Q: The target is an Fe/B12 periplasmic-binding domain-containing protein from Bacillaceae.

Target sequence: MWQQLQSLLKRNETASVFIFDRGRRLYVMGYTGLPTSLYHSSGFQPGELVKKIIDAEQGYKEITLDLIPDYAGDRIFLLLPENPLSKLATMELMESPLWHSLPAVKNGHAYLVDAVKWNSSDAFTREKLMGVLPRLLGQSP

Starting nanobody, numbered sequentially along the chain: QVQLVESGGGLVQPGRSLRLSCAASGYIFSIIYVAWYRQAPGKQRELVASITRNDRTYYADSVKGRFTISRDNGKNTVYLQMNSLKPEDTAVYYCNVNFTEYWGQGTQVTVSS

Folding the sequences together gives this model.
């Protein structure tokens, strides 16, 4: 499945996954959740700092907002949590000058996705991601 | 699930104005964020303007003071008023809602003598 999509990817294109959780605390995902489907030798790659999280066997790492540019990849998946305070923090980020300064946002390569639906390691989530990736990667009408 | 229809593009002379519309239909929980992007041939797509549900706006530096994004609360329609158009504004313009994967066909804006 990744091999069929590889023609749409630039070589070594990176992706990052961010989520607010437990109130207004911001996390970058490591080796669990959506990244288990994203990071594949024929798919997206983690950036250098995200790779350090994965190599340290961390599922995720809490970061401050000012570090988002350091962790942000060529594509950004921003997960929308169910928790009301975390959801509000997510919306506030999307409204911020920091968010609009990110290359992925400027290029239309940032995606808001539902955390419950997307932040799982199961085969159903992986299949669902493969179904939408052609639209995300081929956004060039 | 979601359909986006951009309209209002055309061929105009430099200095003239156009008003683009983005109409969204289908299932939409809540419109939190609407953005206009543009893409000229051979260039990357770039963010032009955005508006949040609280009417906070953002504009790229290249269009500040010339373009205005606005929203019609009653019709799920977002507008981009483009004044003082320049040849470098020539592009296909797309709208996007809530950073979803759904994009319309876009509307062509051409500014030339």
């Amino acid at each position: 499945m990744w091999q069929q999509l590889q023609s749409l990817l630039k070589r070594n294109e990176t992706a990052s996954v961010f989520i607010f959780d437990r109130g207004r605390r911001l996390y970058v995902m490591g080796y669990t959740g959506l990244p288990t489907s994203l990071y594949h030798s024929s798919g997206f790659q983690p950036g250098e700092l995200v790779k350090k999280i994965i190599d340290a066997e961390q599922g995720y790492k809490e970061i401050t907002l000012d570090l988002i540019p350091d962790y942000a990849g060529d594509r950004i998946f921003l997960l929308l949590p169910e928790n009301p305070l975390s959801k509000l923090a997510t919306m506030e980020l999307m409204e911020s000058p920091l968010w609009h300064s990110l290359p992925a946002v400027k290029n239309g390569h940032a995606y808001l996705v539902d955390a419950v639906k997307w932040n799982s390691s199961d085969a159903f989530t992986r299949e669902k991601l493969m179904g939408v990736l052609p639209r995300l990667l081929g956004q060039s009408p | 699930q979601v359909q986006l229809v951009e309209s209002g593009g055309g061929l105009v002379q430099p200095g003239r104005s156009l008003r683009l519309s983005c109409a969204a239909s289908g299932y939409i929980f809540s419109i939190i964020y609407v953005a206009w992007y543009r893409q000229a041939p051979g260039k990357q797509r770039e963010l032009v303007a955005s508006i949040t549900r609280n009417d906070r706006t953002y504009y790229a530096d290249s269009v500040k003071g010339r373009f205005t994004i606005s929203r019609d609360n009653g019709k799920n329609t977002v507008y981009l008023q483009m004044n003082s158009l320049k040849p470098e504004d020539t592009a296909v313009y797309y709208c996007n809602v809530n950073f979803t994967e759904y994009w319309g066909q876009g509307t062509q804006v051409t500014v030339s003598s």

A: All structures and binding effects discussed here are computed, not measured.

Q: If the binder carried S50G/Y58N/N98F/Y102V, would its binding get stronger?

A: No, it is predicted to weaken greatly, so the starting design remains the parent. In the binder's CDR2, Ser50 hydrogen-bonds to target His100 and Tyr58 rests against it. In CDR3, Asn98 and Tyr102 graze target Leu112 and Arg135, respectively. The variant cannot be placed reliably on the target, and this step cannot single out any one mutation.

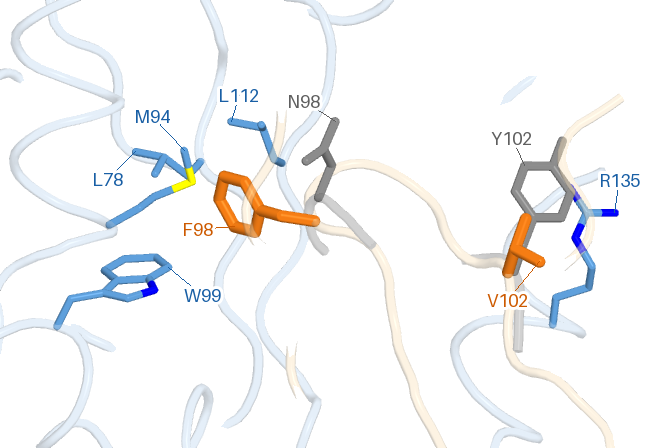
N98F/Y102V overlaid on the parent's pose, with old side chains gray, new ones orange, and target Leu78, Met94, Trp99, Leu112 and Arg135 blue. Dashes in these pictures mark polar contacts in a single prediction; the discussion ignores those that don't recur across predictions.

Q: Would S30D/Y33I/R53S/E101L hurt how this binder sticks to the target?

A: No, it is predicted to help a great deal, and this variant becomes the parent. In CDR3, Glu101 lies against target Arg135 and Leu136, whereas Leu101 meets Tyr111, Val113 and Leu136, a largely nonpolar patch that plausibly suits leucine better. Binder Ile33 gives up the tyrosine's hydrogen bond to target His100, Ser53 loses the arginine's contact with target Met91, and position 30 has no lasting contact either way.

Elsewhere, binder Ile32 gains target Glu95, while binder Phe99 trades target Tyr111 for Val105 and forms a backbone hydrogen bond with Leu112. The credit belongs to the mutations as a group.

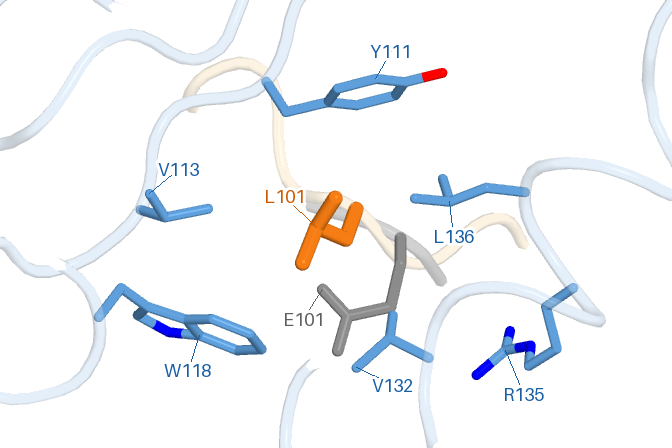
E101L with target Tyr111, Val113, Trp118, Val132, Arg135 and Leu136.

Q: Is the Y58N variant expected to keep, gain or lose binding?

A: It is expected to lose a great deal, and the parent stays. Binder Tyr58 leans on target His100, but with asparagine no dependable binding arrangement emerges. A short polar amide probably cannot replace the broad face that an aromatic ring offers the histidine.

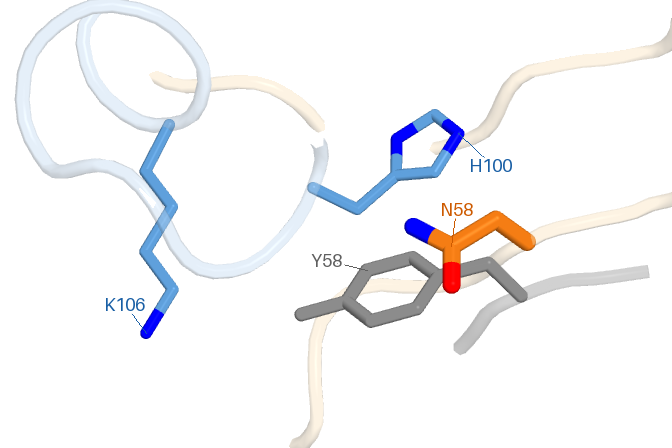
Y58N with target His100 and Lys106.

Q: Does I32V push the binder's affinity up or down?

A: Sharply down, by prediction, so Ile32 is kept. This CDR1 residue nestles against Met91, Met94 and Glu95 on a target helix. Valine is only one carbon smaller, yet the binder's placement becomes uncertain. The extra reach may be needed to fill the space beside the methionines.

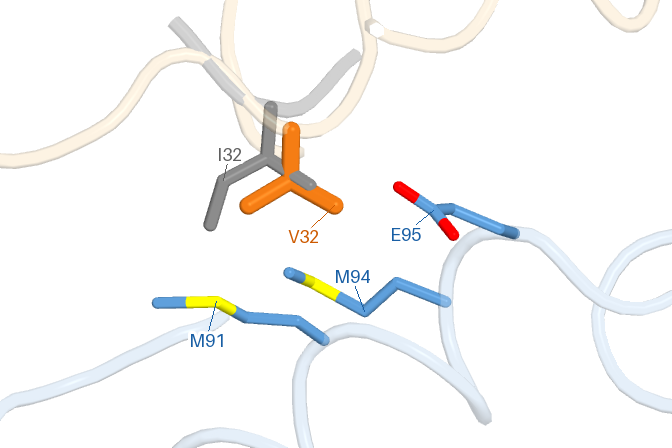
I32V overlaid on the parent's pose, with target Met91, Met94 and Glu95.

Q: What does Y58L do to the strength of the complex?

A: It greatly weakens the modelled complex and is dropped. The binder loses the ring that meets target His100, and no trustworthy pose remains. Leucine is sizeable and nonpolar, which suggests that hydrophobicity alone is insufficient here and that a flat shape matters.

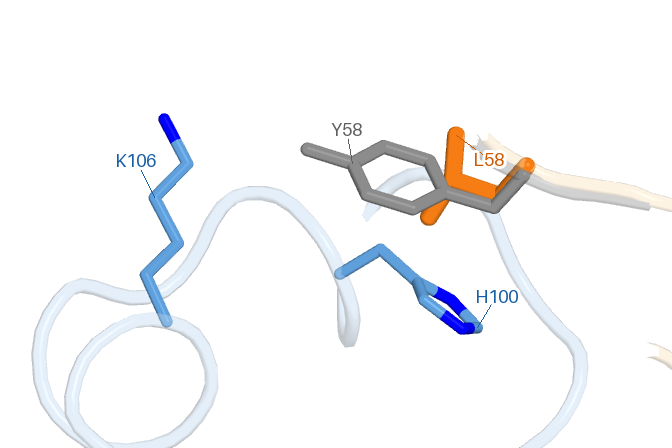
Y58L overlaid on the parent's pose, with target His100 and Lys106.

Q: Is the L101G variant predicted to strengthen or weaken binding?

A: It is predicted to weaken it, so the parent keeps Leu101. The leucine sits against target Tyr111, Val113 and Leu136, while glycine only brushes Tyr111, Arg135 and Leu136. Binder Gln44 also loses target Pro141. Removing the side chain probably leaves the nonpolar patch poorly covered, and it may loosen CDR3.

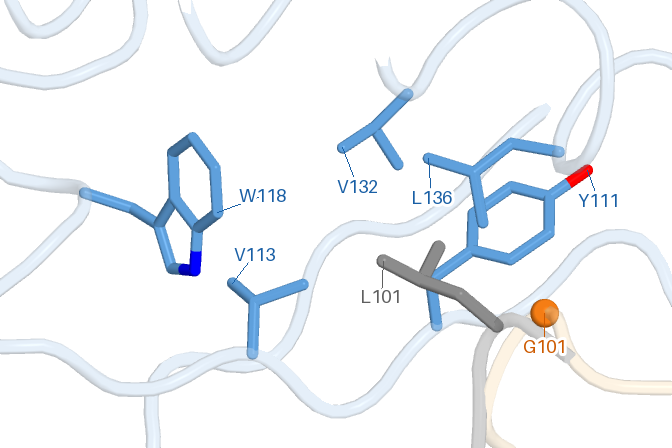
L101G with target Tyr111, Val113, Trp118, Val132 and Leu136.

Q: If the binder carried Y58F, would its binding get stronger?

A: No, predicted binding stays about the same, and the parent retains tyrosine. Phenylalanine preserves the contact with target His100 and also meets Glu95, Ser96 and Pro97, without a clear benefit. The ring appears to be the useful part of binder Tyr58, and the hydroxyl dispensable.

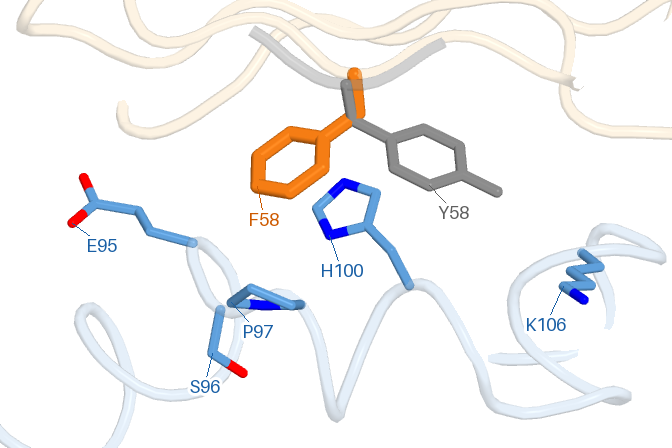
Y58F with target Glu95, Ser96, Pro97, His100 and Lys106.

Q: Would F29S hurt the binder's hold on the target?

A: No, it is actually predicted to help, and this variant becomes the parent. Neither phenylalanine nor serine at this CDR1 position makes a persistent contact with the target, so the contacts do not explain the gain. An effect on the loop's shape is possible, but that is conjecture.

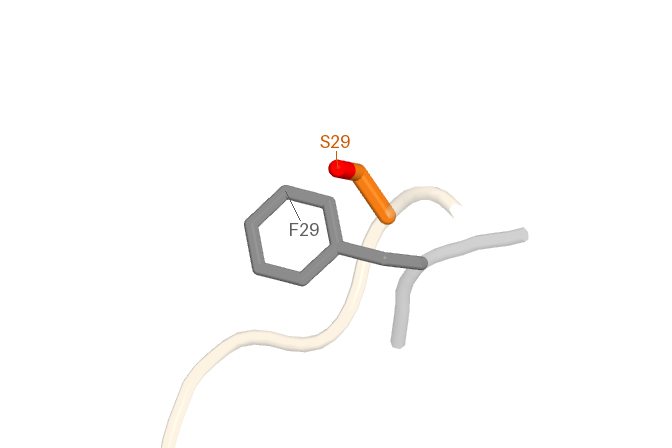
F29S, with no target residue near enough to be drawn.

Q: Should I expect the Y58K variant to keep, gain or lose binding?

A: Expect a large loss, which leaves the parent unchanged. Where tyrosine lies against target His100, lysine leaves the binder without a well-defined position on the target. Its flexible, charged chain has length but presumably lacks the rigid surface this contact needs.

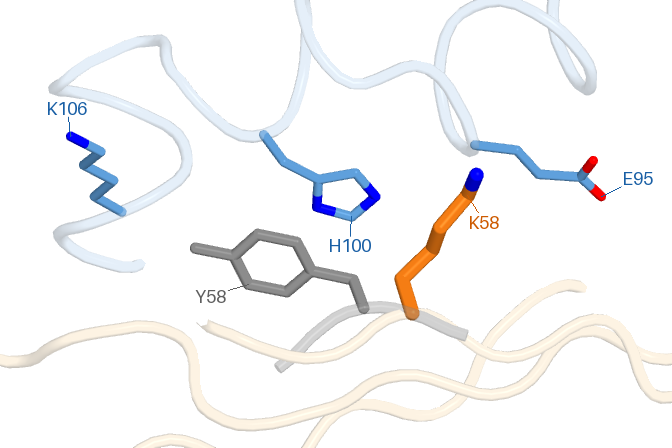
Y58K with target Glu95, His100 and Lys106.

Q: Does Y58E move affinity up or down?

A: Far down in the prediction, so it is set aside. Glutamate loses the contact with target His100 and finds no stable partner, while binder Leu101 loses target Val132. With both charges faring badly at position 58, the missing ring is a likelier cause than the sign of the charge.

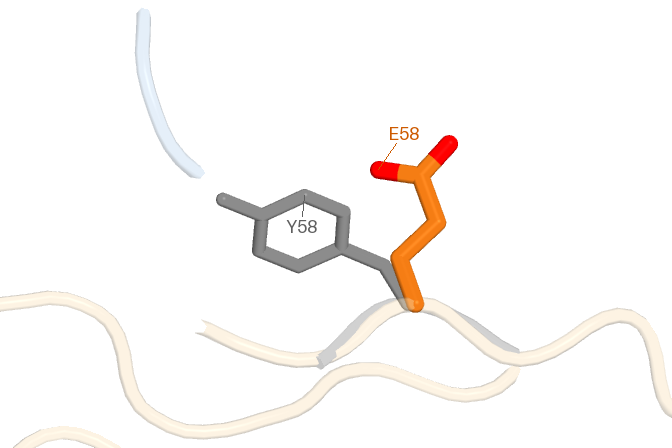
Y58E with the parent overlaid on the variant's pose and no target residue near enough to be drawn.

Q: What does S50E do to the strength of the complex?

A: It weakens the computed complex severely, and Ser50 stays. Glutamate still hydrogen-bonds to target His100 and now presses against it too, but binder Phe99 loses contact with target Trp99. A larger, charged group may crowd this spot or be costly to bury, so preserving a hydrogen bond is no guarantee.

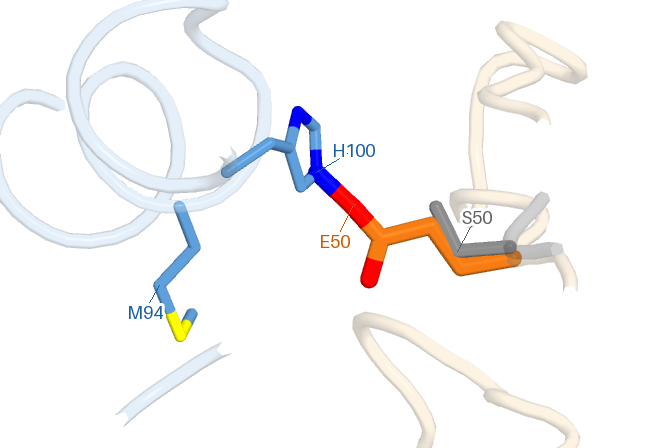
S50E with target Met94 and His100.

Q: Is F99Q predicted to strengthen or weaken binding?

A: It is predicted to weaken it and is not carried forward. Binder Phe99 fits against target Met94, Trp99 and Val105. Glutamine keeps only Met94 among these, although the backbone hydrogen bond to target Leu112 survives. A polar amide seems a poor match for this hydrophobic cluster.

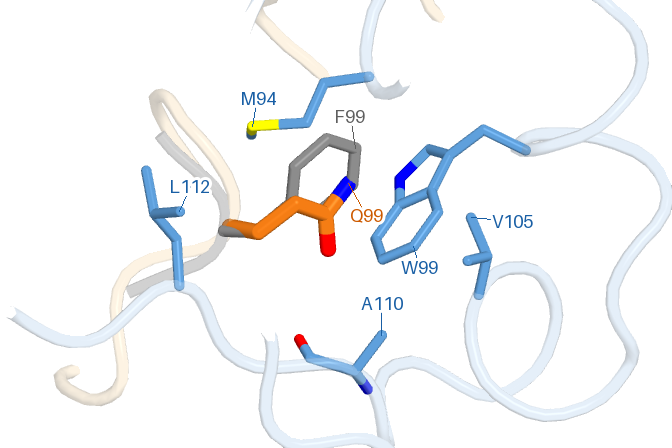
F99Q with target Met94, Trp99, Val105, Ala110 and Leu112.

Q: If the binder carried N98L, would it bind more strongly?

A: No, it is predicted to bind much more weakly, so Asn98 remains. The asparagine only skims target Leu112, yet the leucine variant has no reliable pose. So light a contact does not explain the loss. Asparagine may instead help shape CDR3 and position the neighbouring residue 99.

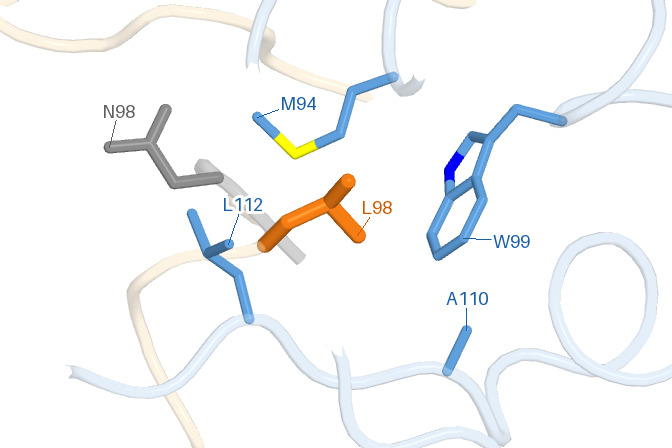
N98L overlaid on the parent's pose, with target Met94, Trp99, Ala110 and Leu112.

Q: Would F99L hurt how the binder sticks?

A: No, it is expected to help, and this variant becomes the parent. Binder Leu99 keeps the backbone hydrogen bond to target Leu112, but its side chain settles against Tyr111 and Leu112 in place of Met94, Trp99 and Val105.

Other contacts shift as well. Binder Ile32 exchanges target Met94 for Leu112, binder Tyr37 reaches target Asn107, and binder Thr52 gains a hydrogen bond to target Glu95, while binder Ser50 loses its bond to target His100. A smaller side chain that is still nonpolar may let the whole binder seat more comfortably.

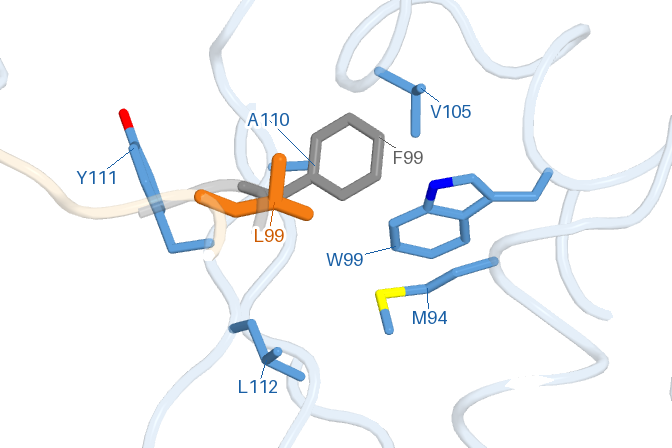
F99L with target Met94, Trp99, Val105, Ala110, Tyr111 and Leu112.

Q: Is the Y58V variant likely to keep, gain or lose binding?

A: It is predicted to lose heavily, so the parent stands. Valine still contacts target His100, but several shifts from the previous step reverse: binder Ile32 returns from target Leu112 to Met94, and binder Thr52 loses its hydrogen bond as Ser50 regains its own. Binder Arg56 also leaves target Glu95, while binder Gln44 gains target Asn107. The short side chain may reach the histidine only at the expense of the fit elsewhere.

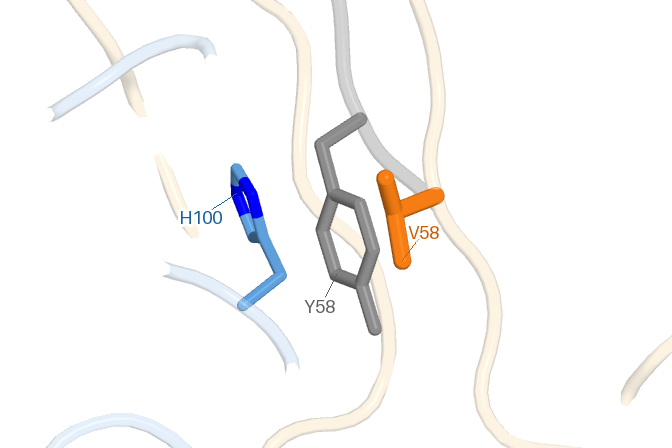
Y58V with target His100.

Q: Does R56K push affinity up or down?

A: Neither direction, it seems from the prediction, and the parent keeps Arg56. Both arginine and lysine at this CDR2 position lie against target Glu95. Either long, positively charged side chain appears to suit that acidic neighbour.

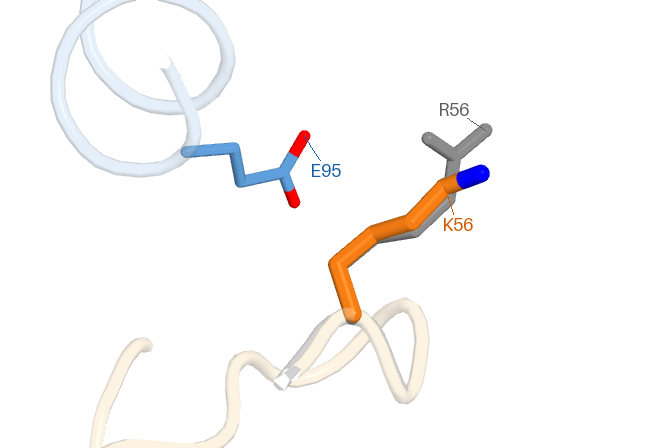
R56K with target Glu95.

Q: Which design comes out best overall?

A: The one carrying F29S/S30D/Y33I/R53S/F99L/E101L. It is predicted to bind far better than the starting nanobody, and its interface is modelled with confidence.

Its sequence: QVQLVESGGGLVQPGRSLRLSCAASGYISDIIIVAWYRQAPGKQRELVASITSNDRTYYADSVKGRFTISRDNGKNTVYLQMNSLKPEDTAVYYCNVNLTLYWGQGTQVTVSS

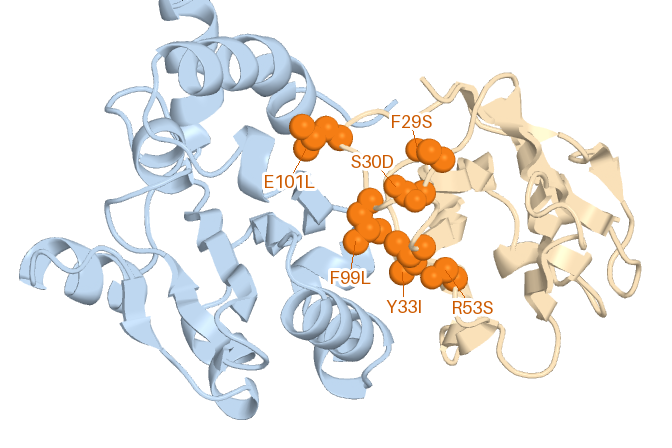
The whole final complex, with the target pale blue, the binder pale orange and side chains that differ from the start as orange spheres.

Q: What does this target want from a binder?

A: The predictions favor an aromatic ring at binder position 58 against target His100, with tyrosine and phenylalanine about equal. They also favor nonpolar side chains on the target's hydrophobic surface: Ile32 against target Met91 and Leu112, Leu99 against target Tyr111 and Leu112 with a backbone hydrogen bond to the latter, and Leu101 against target Tyr111, Val132 and Leu136.

Polar contacts complete the modelled interface. Binder Thr52 and Asn54 hydrogen-bond to target Glu95, with arginine or lysine at binder position 56 alongside. Framework Tyr37 and Leu47 hydrogen-bond to the backbone of target Val105 and Lys106, respectively, though no step tests these bonding residues directly. Away from the contacts, serine is favored over phenylalanine at binder position 29.

In the binder, the predictions argue against replacing the ring at 58 with an aliphatic, amide or charged side chain, trimming Ile32 to valine or Leu101 to glycine, and placing glutamine at 99, glutamate at 50 or leucine at 98.